The target was a MoaD/ThiS family protein from Alphaproteobacteria.

Target sequence: MVKVVLWGALTHATNGEAELDLDVRTVKELLTRLETDYPALAPQLKKGVSVAIDGQIYRDAWFAPIPEGAEVFVLPRMVGG

Starting minibinder sequence: HFSIEELEFHGKLFISEYKKAKAKGSSPSKLFSMKKLAKNLLERLKEQGSDDEALKKALEKVIND

Structure prediction before any mutation:
Amino acid sequence: MVKVVLWGALTHATNGEAELDLDVRTVKELLTRLETDYPALAPQLKKGVSVAIDGQIYRDAWFAPIPEGAEVFVLPRMVGG
Amino acid sequence: HFSIEELEFHGKLFISEYKKAKAKGSSPSKLFSMKKLAKNLLERLKEQGSDDEALKKALEKVIND
């Protein structure tokens, strides 16, 4: 299981739910699972969210592995860009 | 690669989220993970030549908290 923390405006699409436990092993699996569980996230996910894993922030890193028990922060894309 | 503007956006968002996490008593593990991200963001801002000195100082404060 991975602890996923949604930041900023992303929580609007999850009705205020900011912390999730998901069984995912890559960024692709994470984003796919988020879209499946919360379809309202799709517009922000299509813009390309940033994902912070073990202190490193990534964008467009679909195949990046997520270690078991990791804590992952998901950040919205900058507005206006 | 992230632009300077996007790094500054991420940094400001980080500060807001860190303050919320501290206020609600988040676990030491979560706060430690956040401090690692603060260090990465600060390094990136310095490398890219950001002139947002208040943001960099705020990130330094988190790292040294």

All structures and outcomes below were predicted rather than measured, and real binding may differ.

The E17R mutant ranked lower than the starting design and was dropped. In the binder's first helix, Glu17 had lain against target Trp7 and hydrogen-bonded to the backbone of target Gly8. Arginine kept only the tryptophan contact, suggesting that the carboxylate's hydrogen bond mattered.

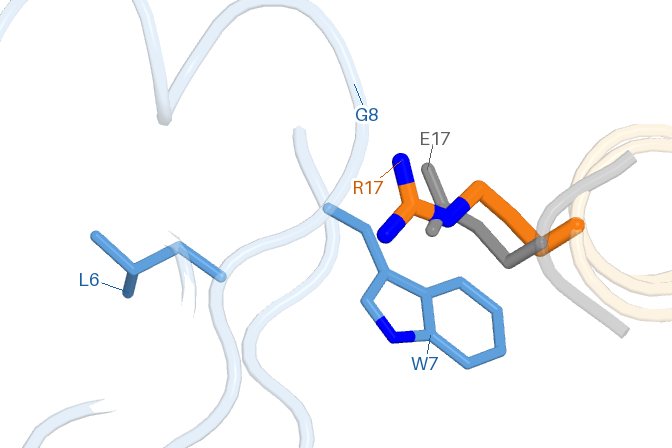
E17R near target Trp7 and Gly8, with the old side chain gray, the new one orange and target residues blue. The close-ups each come from a single predicted structure, whose polar contacts are dashed; some don't hold up in repeat predictions, and the text doesn't count them.

S33T, in the second helix, ranked higher and became the best design so far. Serine had rested on target Phe73, whereas threonine also touched target Asp54 and hydrogen-bonded to target Glu71. Its extra methyl group probably filled the space better while preserving a hydroxyl. Nearby, binder Lys36 traded its salt bridge with Asp54 for a backbone hydrogen bond.

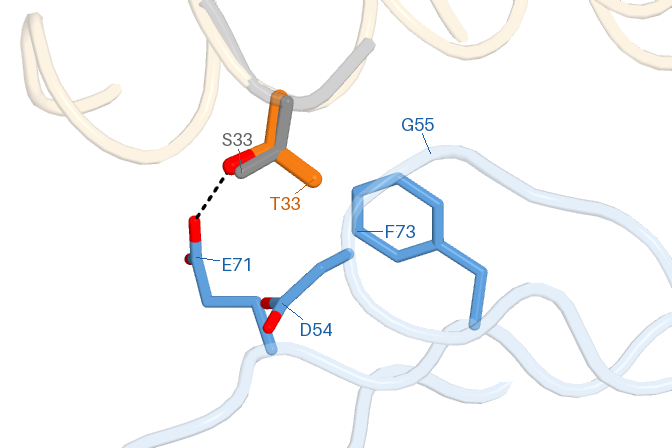
S33T with target Asp54, Glu71 and Phe73.

L13E+K36F+L37Q ranked far lower and was discarded. It could not be placed reliably on the target. Binder Leu13 had covered target Trp7, Leu75 and Pro76, and binder Leu37 had met target Trp7, Ala52, Gly55 and Phe73. Polar replacements plausibly suited this hydrophobic surface poorly, although their effects could not be separated from that of replacing Lys36.

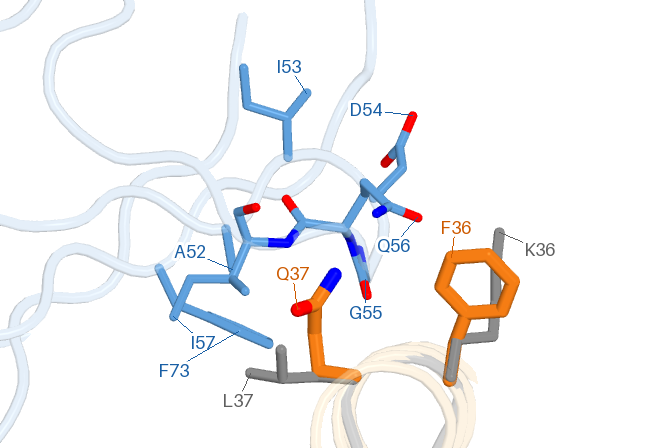
L37Q and K36F, laid onto the earlier design's pose, near target Ala52, Asp54, Gly55 and Phe73.

S29R+K30R ranked above the best design so far and replaced it. Binder Ser29 had only grazed target Glu71, but arginine lay against it and hydrogen-bonded to the target's Gly69 backbone. Binder Lys30 had formed a salt bridge with target Glu19; arginine bridged both Glu19 and Glu71, keeping the contact with target Phe73 but leaving Val5. Long, positive side chains appeared to suit this acidic patch, though neither mutation was tested alone.

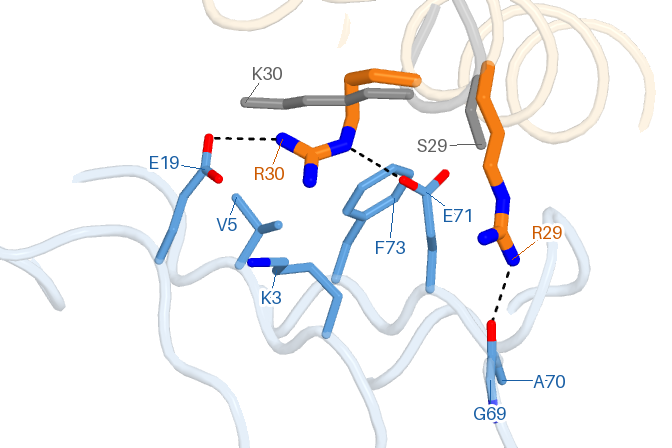
K30R and S29R with target Glu19, Gly69, Glu71 and Phe73.

E5V left the ranking about the same and was not kept. Both glutamate and valine leaned on target Met78 from the first helix, so this contact did not seem to need a charge.

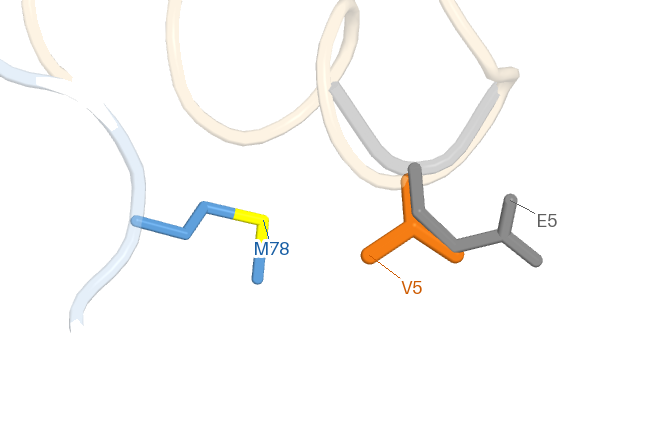
E5V beside target Met78.

E6A also ranked about level and was set aside. Binder Glu6 had touched target Met78 and formed a salt bridge with target Arg59, while alanine merely brushed Met78. The salt bridge was apparently dispensable.

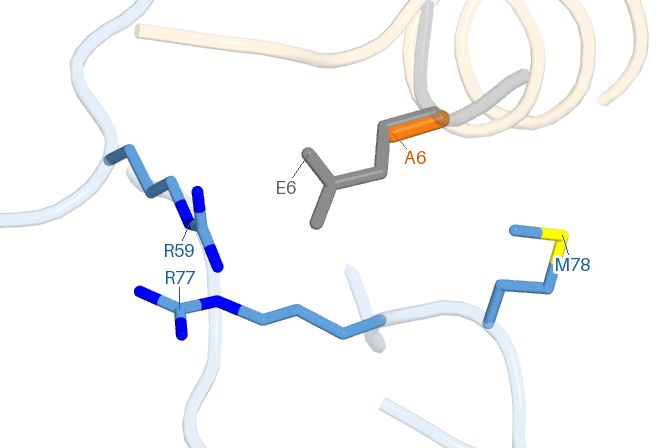
E6A with target Arg59 and Met78.

A lower ranking followed F2L+S3I, in the binder's N-terminal loop, and the pair was dropped. Phe2 had spread across target Ser50, Ile57, Tyr58 and Arg59, of which leucine reached only Arg59. Binder His10 also lost its hydrogen bond to Ser50 and its contact with Ile57. Position 3 hardly met the target in either form, making the missing aromatic ring the likelier cause.

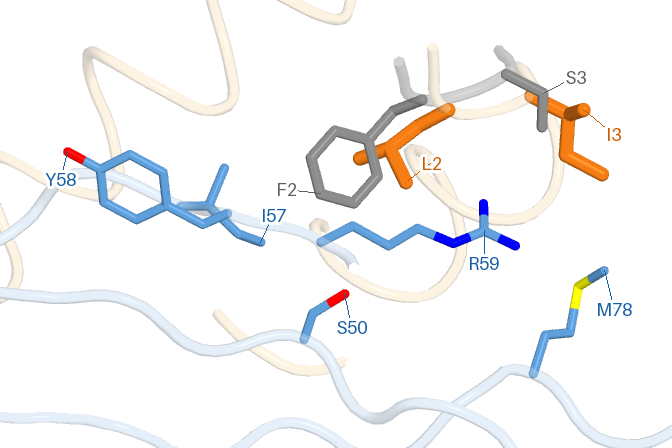
F2L and S3I with target Ser50, Ile57, Tyr58 and Arg59.

F14G+L37G fell far below the best design so far and was discarded. The glycines gave up nearly all of binder Phe14's contact with target Trp7 and of binder Leu37's with target Trp7, Ala52, Gly55 and Phe73. Besides uncovering hydrophobic surface, they may have loosened both helices, since glycine makes a backbone flexible.

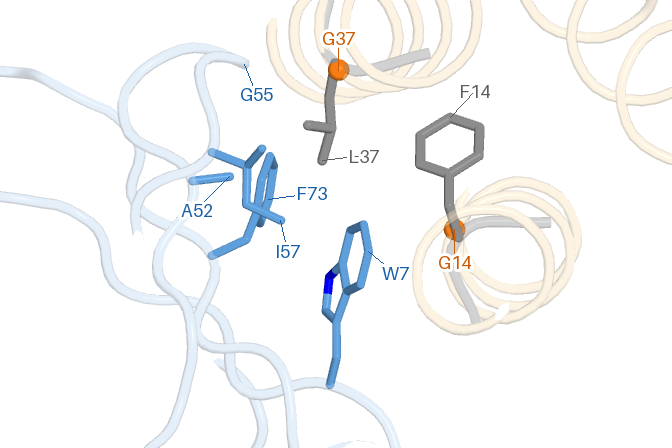
L37G and F14G with target Trp7, Ala52, Gly55 and Phe73.

The R29K+R30K+T33A mutant ranked lower and was not kept. Binder Lys29 reproduced the arginine's contacts, but Lys30 lost the salt bridge to target Glu71. Binder Ala33 could not hydrogen-bond to that glutamate and no longer touched target Asp54. Together, these losses suggested that polar contacts with Glu71 were valuable.

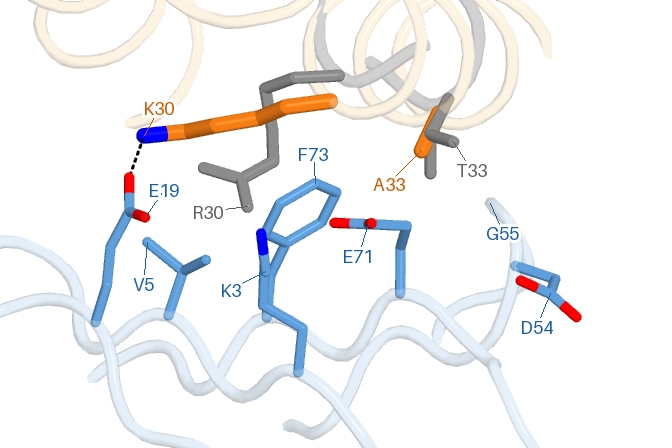
R30K and T33A with target Glu19, Asp54, Glu71 and Phe73.

K36Q+N40H+L41A, along the second helix, ranked much lower and was dropped. Lys36 and Asn40 had hydrogen-bonded to the target backbone at Asp54 and Ile57, respectively, and Leu41 had rested on Ile57. Gln36 and Ala41 made no lasting contact, and His40 only skimmed target Gly55 and Gln56. The binder thus lost much of its hold on this edge, with no single mutation clearly responsible.

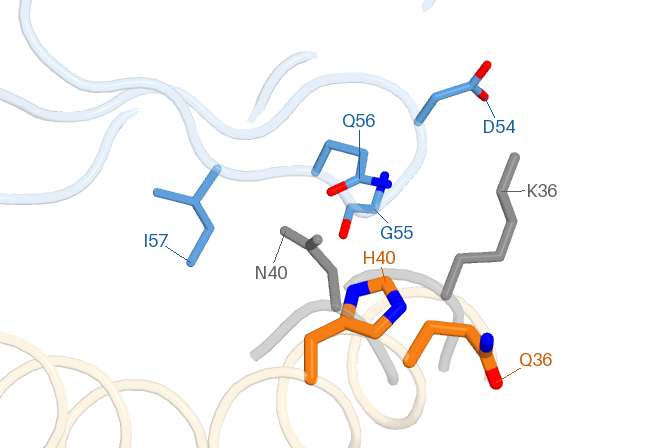
N40H and K36Q with target Asp54, Gly55, Gln56 and Ile57.

With E6I the ranking hardly moved, and glutamate was retained. Isoleucine exchanged the salt bridge to target Arg59 and the contact with Met78 for packing against target Arg77 and Val79. Like alanine, it indicated that binder position 6 tolerated losing its charge.

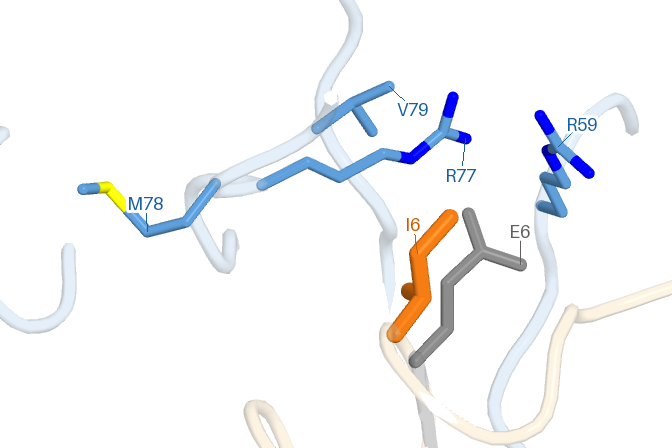
E6I with target Arg59, Arg77, Met78 and Val79.

H1W+E17Y+T33Y ranked far lower and was discarded. Binder Trp1 preserved a backbone hydrogen bond to target Arg59. Binder Tyr17 and Tyr33 kept their predecessors' packing partners but lost the hydrogen bonds to target Gly8 and Glu71, and binder Lys36 lost its bond to target Asp54. The added rings apparently did not compensate, although no one mutation could be singled out.

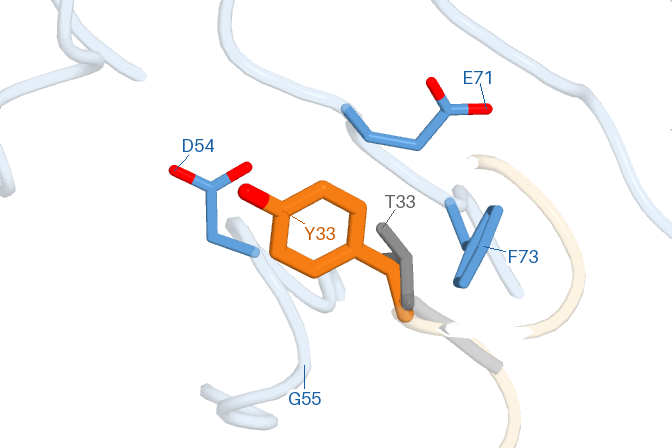
T33Y with target Asp54, Glu71 and Phe73.

F14N ranked about the same as the best design so far and was not adopted. Asparagine still lay against target Trp7, so binder position 14 did not appear to need an aromatic ring. In hindsight, the drop with F14G+L37G more likely reflected the missing leucine or the flexibility of glycine.

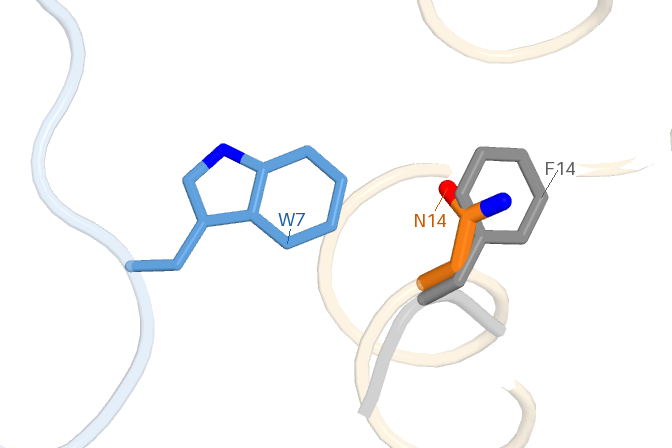
F14N beside target Trp7.

The ranking fell sharply with F2V+E17L, which was dropped. No dependable binding pose emerged. The mutations removed both the binder's ring against target Ser50, Ile57, Tyr58 and Arg59 and its carboxylate at target Gly8. Each position had been altered in earlier lower-ranking mutants, so both may have contributed.

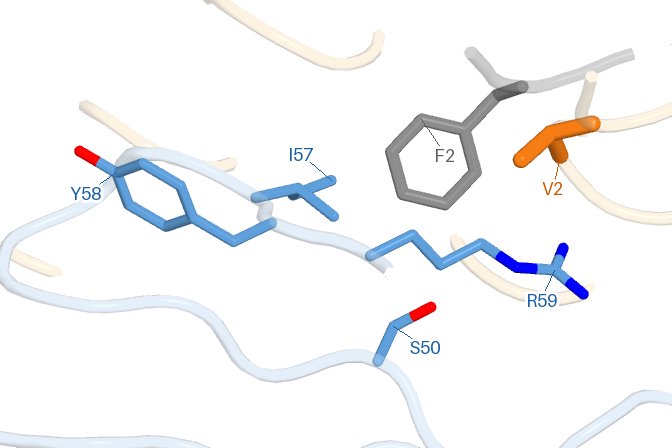
F2V near target Ser50, Ile57, Tyr58 and Arg59.

R30Y+L37F ranked lower and was set aside. Binder Tyr30 hydrogen-bonded to target Trp7 but gave up the salt bridges to Glu19 and Glu71. Binder Phe37 added target Ile57 and Leu75 to the leucine's contacts, while binder Asn40 and Leu41 lost theirs with Ile57. Either the lost charge or crowding by the larger ring could have outweighed the extra packing.

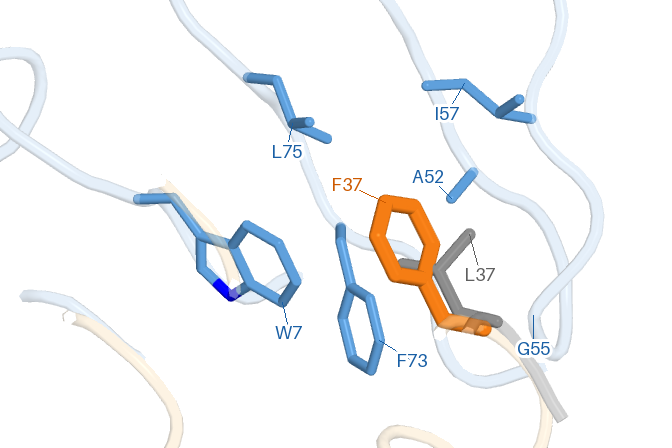
L37F with target Trp7, Ala52, Ile57, Phe73 and Leu75.

H1S+E5V+R44M ranked higher, becoming the best design so far. Binder Ser1 lacked the histidine's backbone hydrogen bond to target Arg59, and Val5 stayed on target Met78. In the second helix, Met44 kept the arginine's packing on target Ile57 without its backbone hydrogen bond, and binder Leu37 now reached Ile57 too. A more hydrophobic setting may have suited that isoleucine, but the contacts did not clearly explain the gain. E5V alone had made little difference, and the other two mutations were not tested singly.

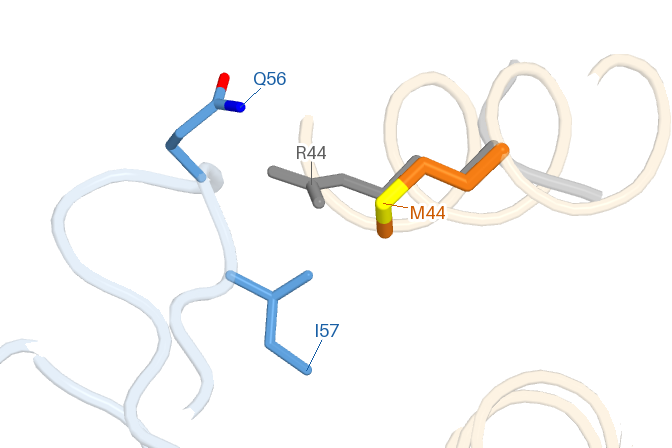
R44M with target Gln56 and Ile57.

F9Y made no appreciable difference to the ranking and was not kept. Both rings lay against target Arg77 and Met78 from the first helix, and the added hydroxyl found no new partner.

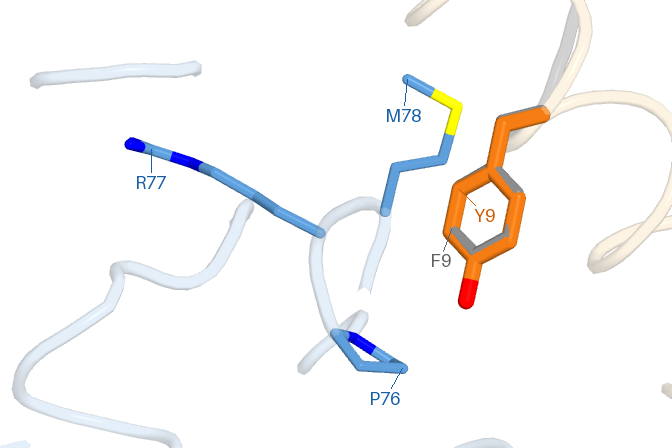
F9Y with target Arg77 and Met78.

The best design overall carried H1S+E5V+S29R+K30R+S33T+R44M. It ranked far higher than the starting design, and its interface was predicted with confidence.

Final minibinder sequence: SFSIVELEFHGKLFISEYKKAKAKGSSPRRLFTMKKLAKNLLEMLKEQGSDDEALKKALEKVIND

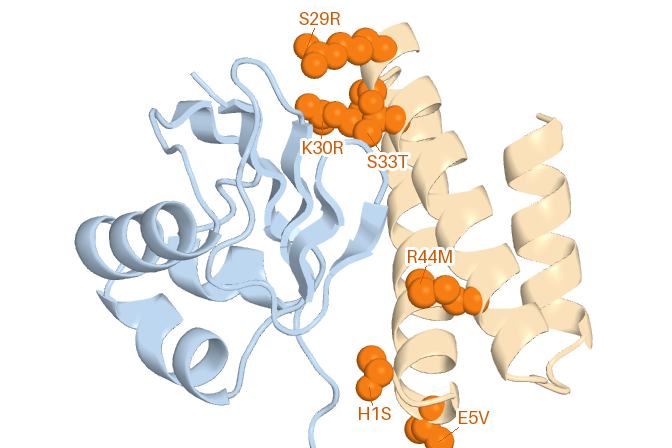
The final complex, with the target pale blue, the binder pale orange and side chains that differ from the start shown as orange spheres.

The predictions favored a binder that covered the target's hydrophobic strand surface (Trp7, Ala52, Ile57, Phe73 and Leu75) with nonpolar side chains, notably binder Leu13 and Leu37, supported by Met34, Leu41 and Met44. They also favored an aromatic ring at binder position 2, against target Ile57 and Tyr58. Around this core, the preferred polar groups were Glu17 at the target's Gly8 backbone, and arginines at 29 and 30 with a small hydroxyl-bearing threonine at 33, facing the patch around target Glu19 and Glu71. Binder Lys36 and Asn40, bonded to the target backbone, also seemed worth keeping. Binder positions 5, 6, 9 and 14 tolerated the single mutations tried.

The changes to avoid, mostly inferred from combined mutants, were polar residues or glycine in place of the core leucines, a smaller side chain at position 2, loss of the carboxylate at 17, and bulky rings at 30, 33 or 37.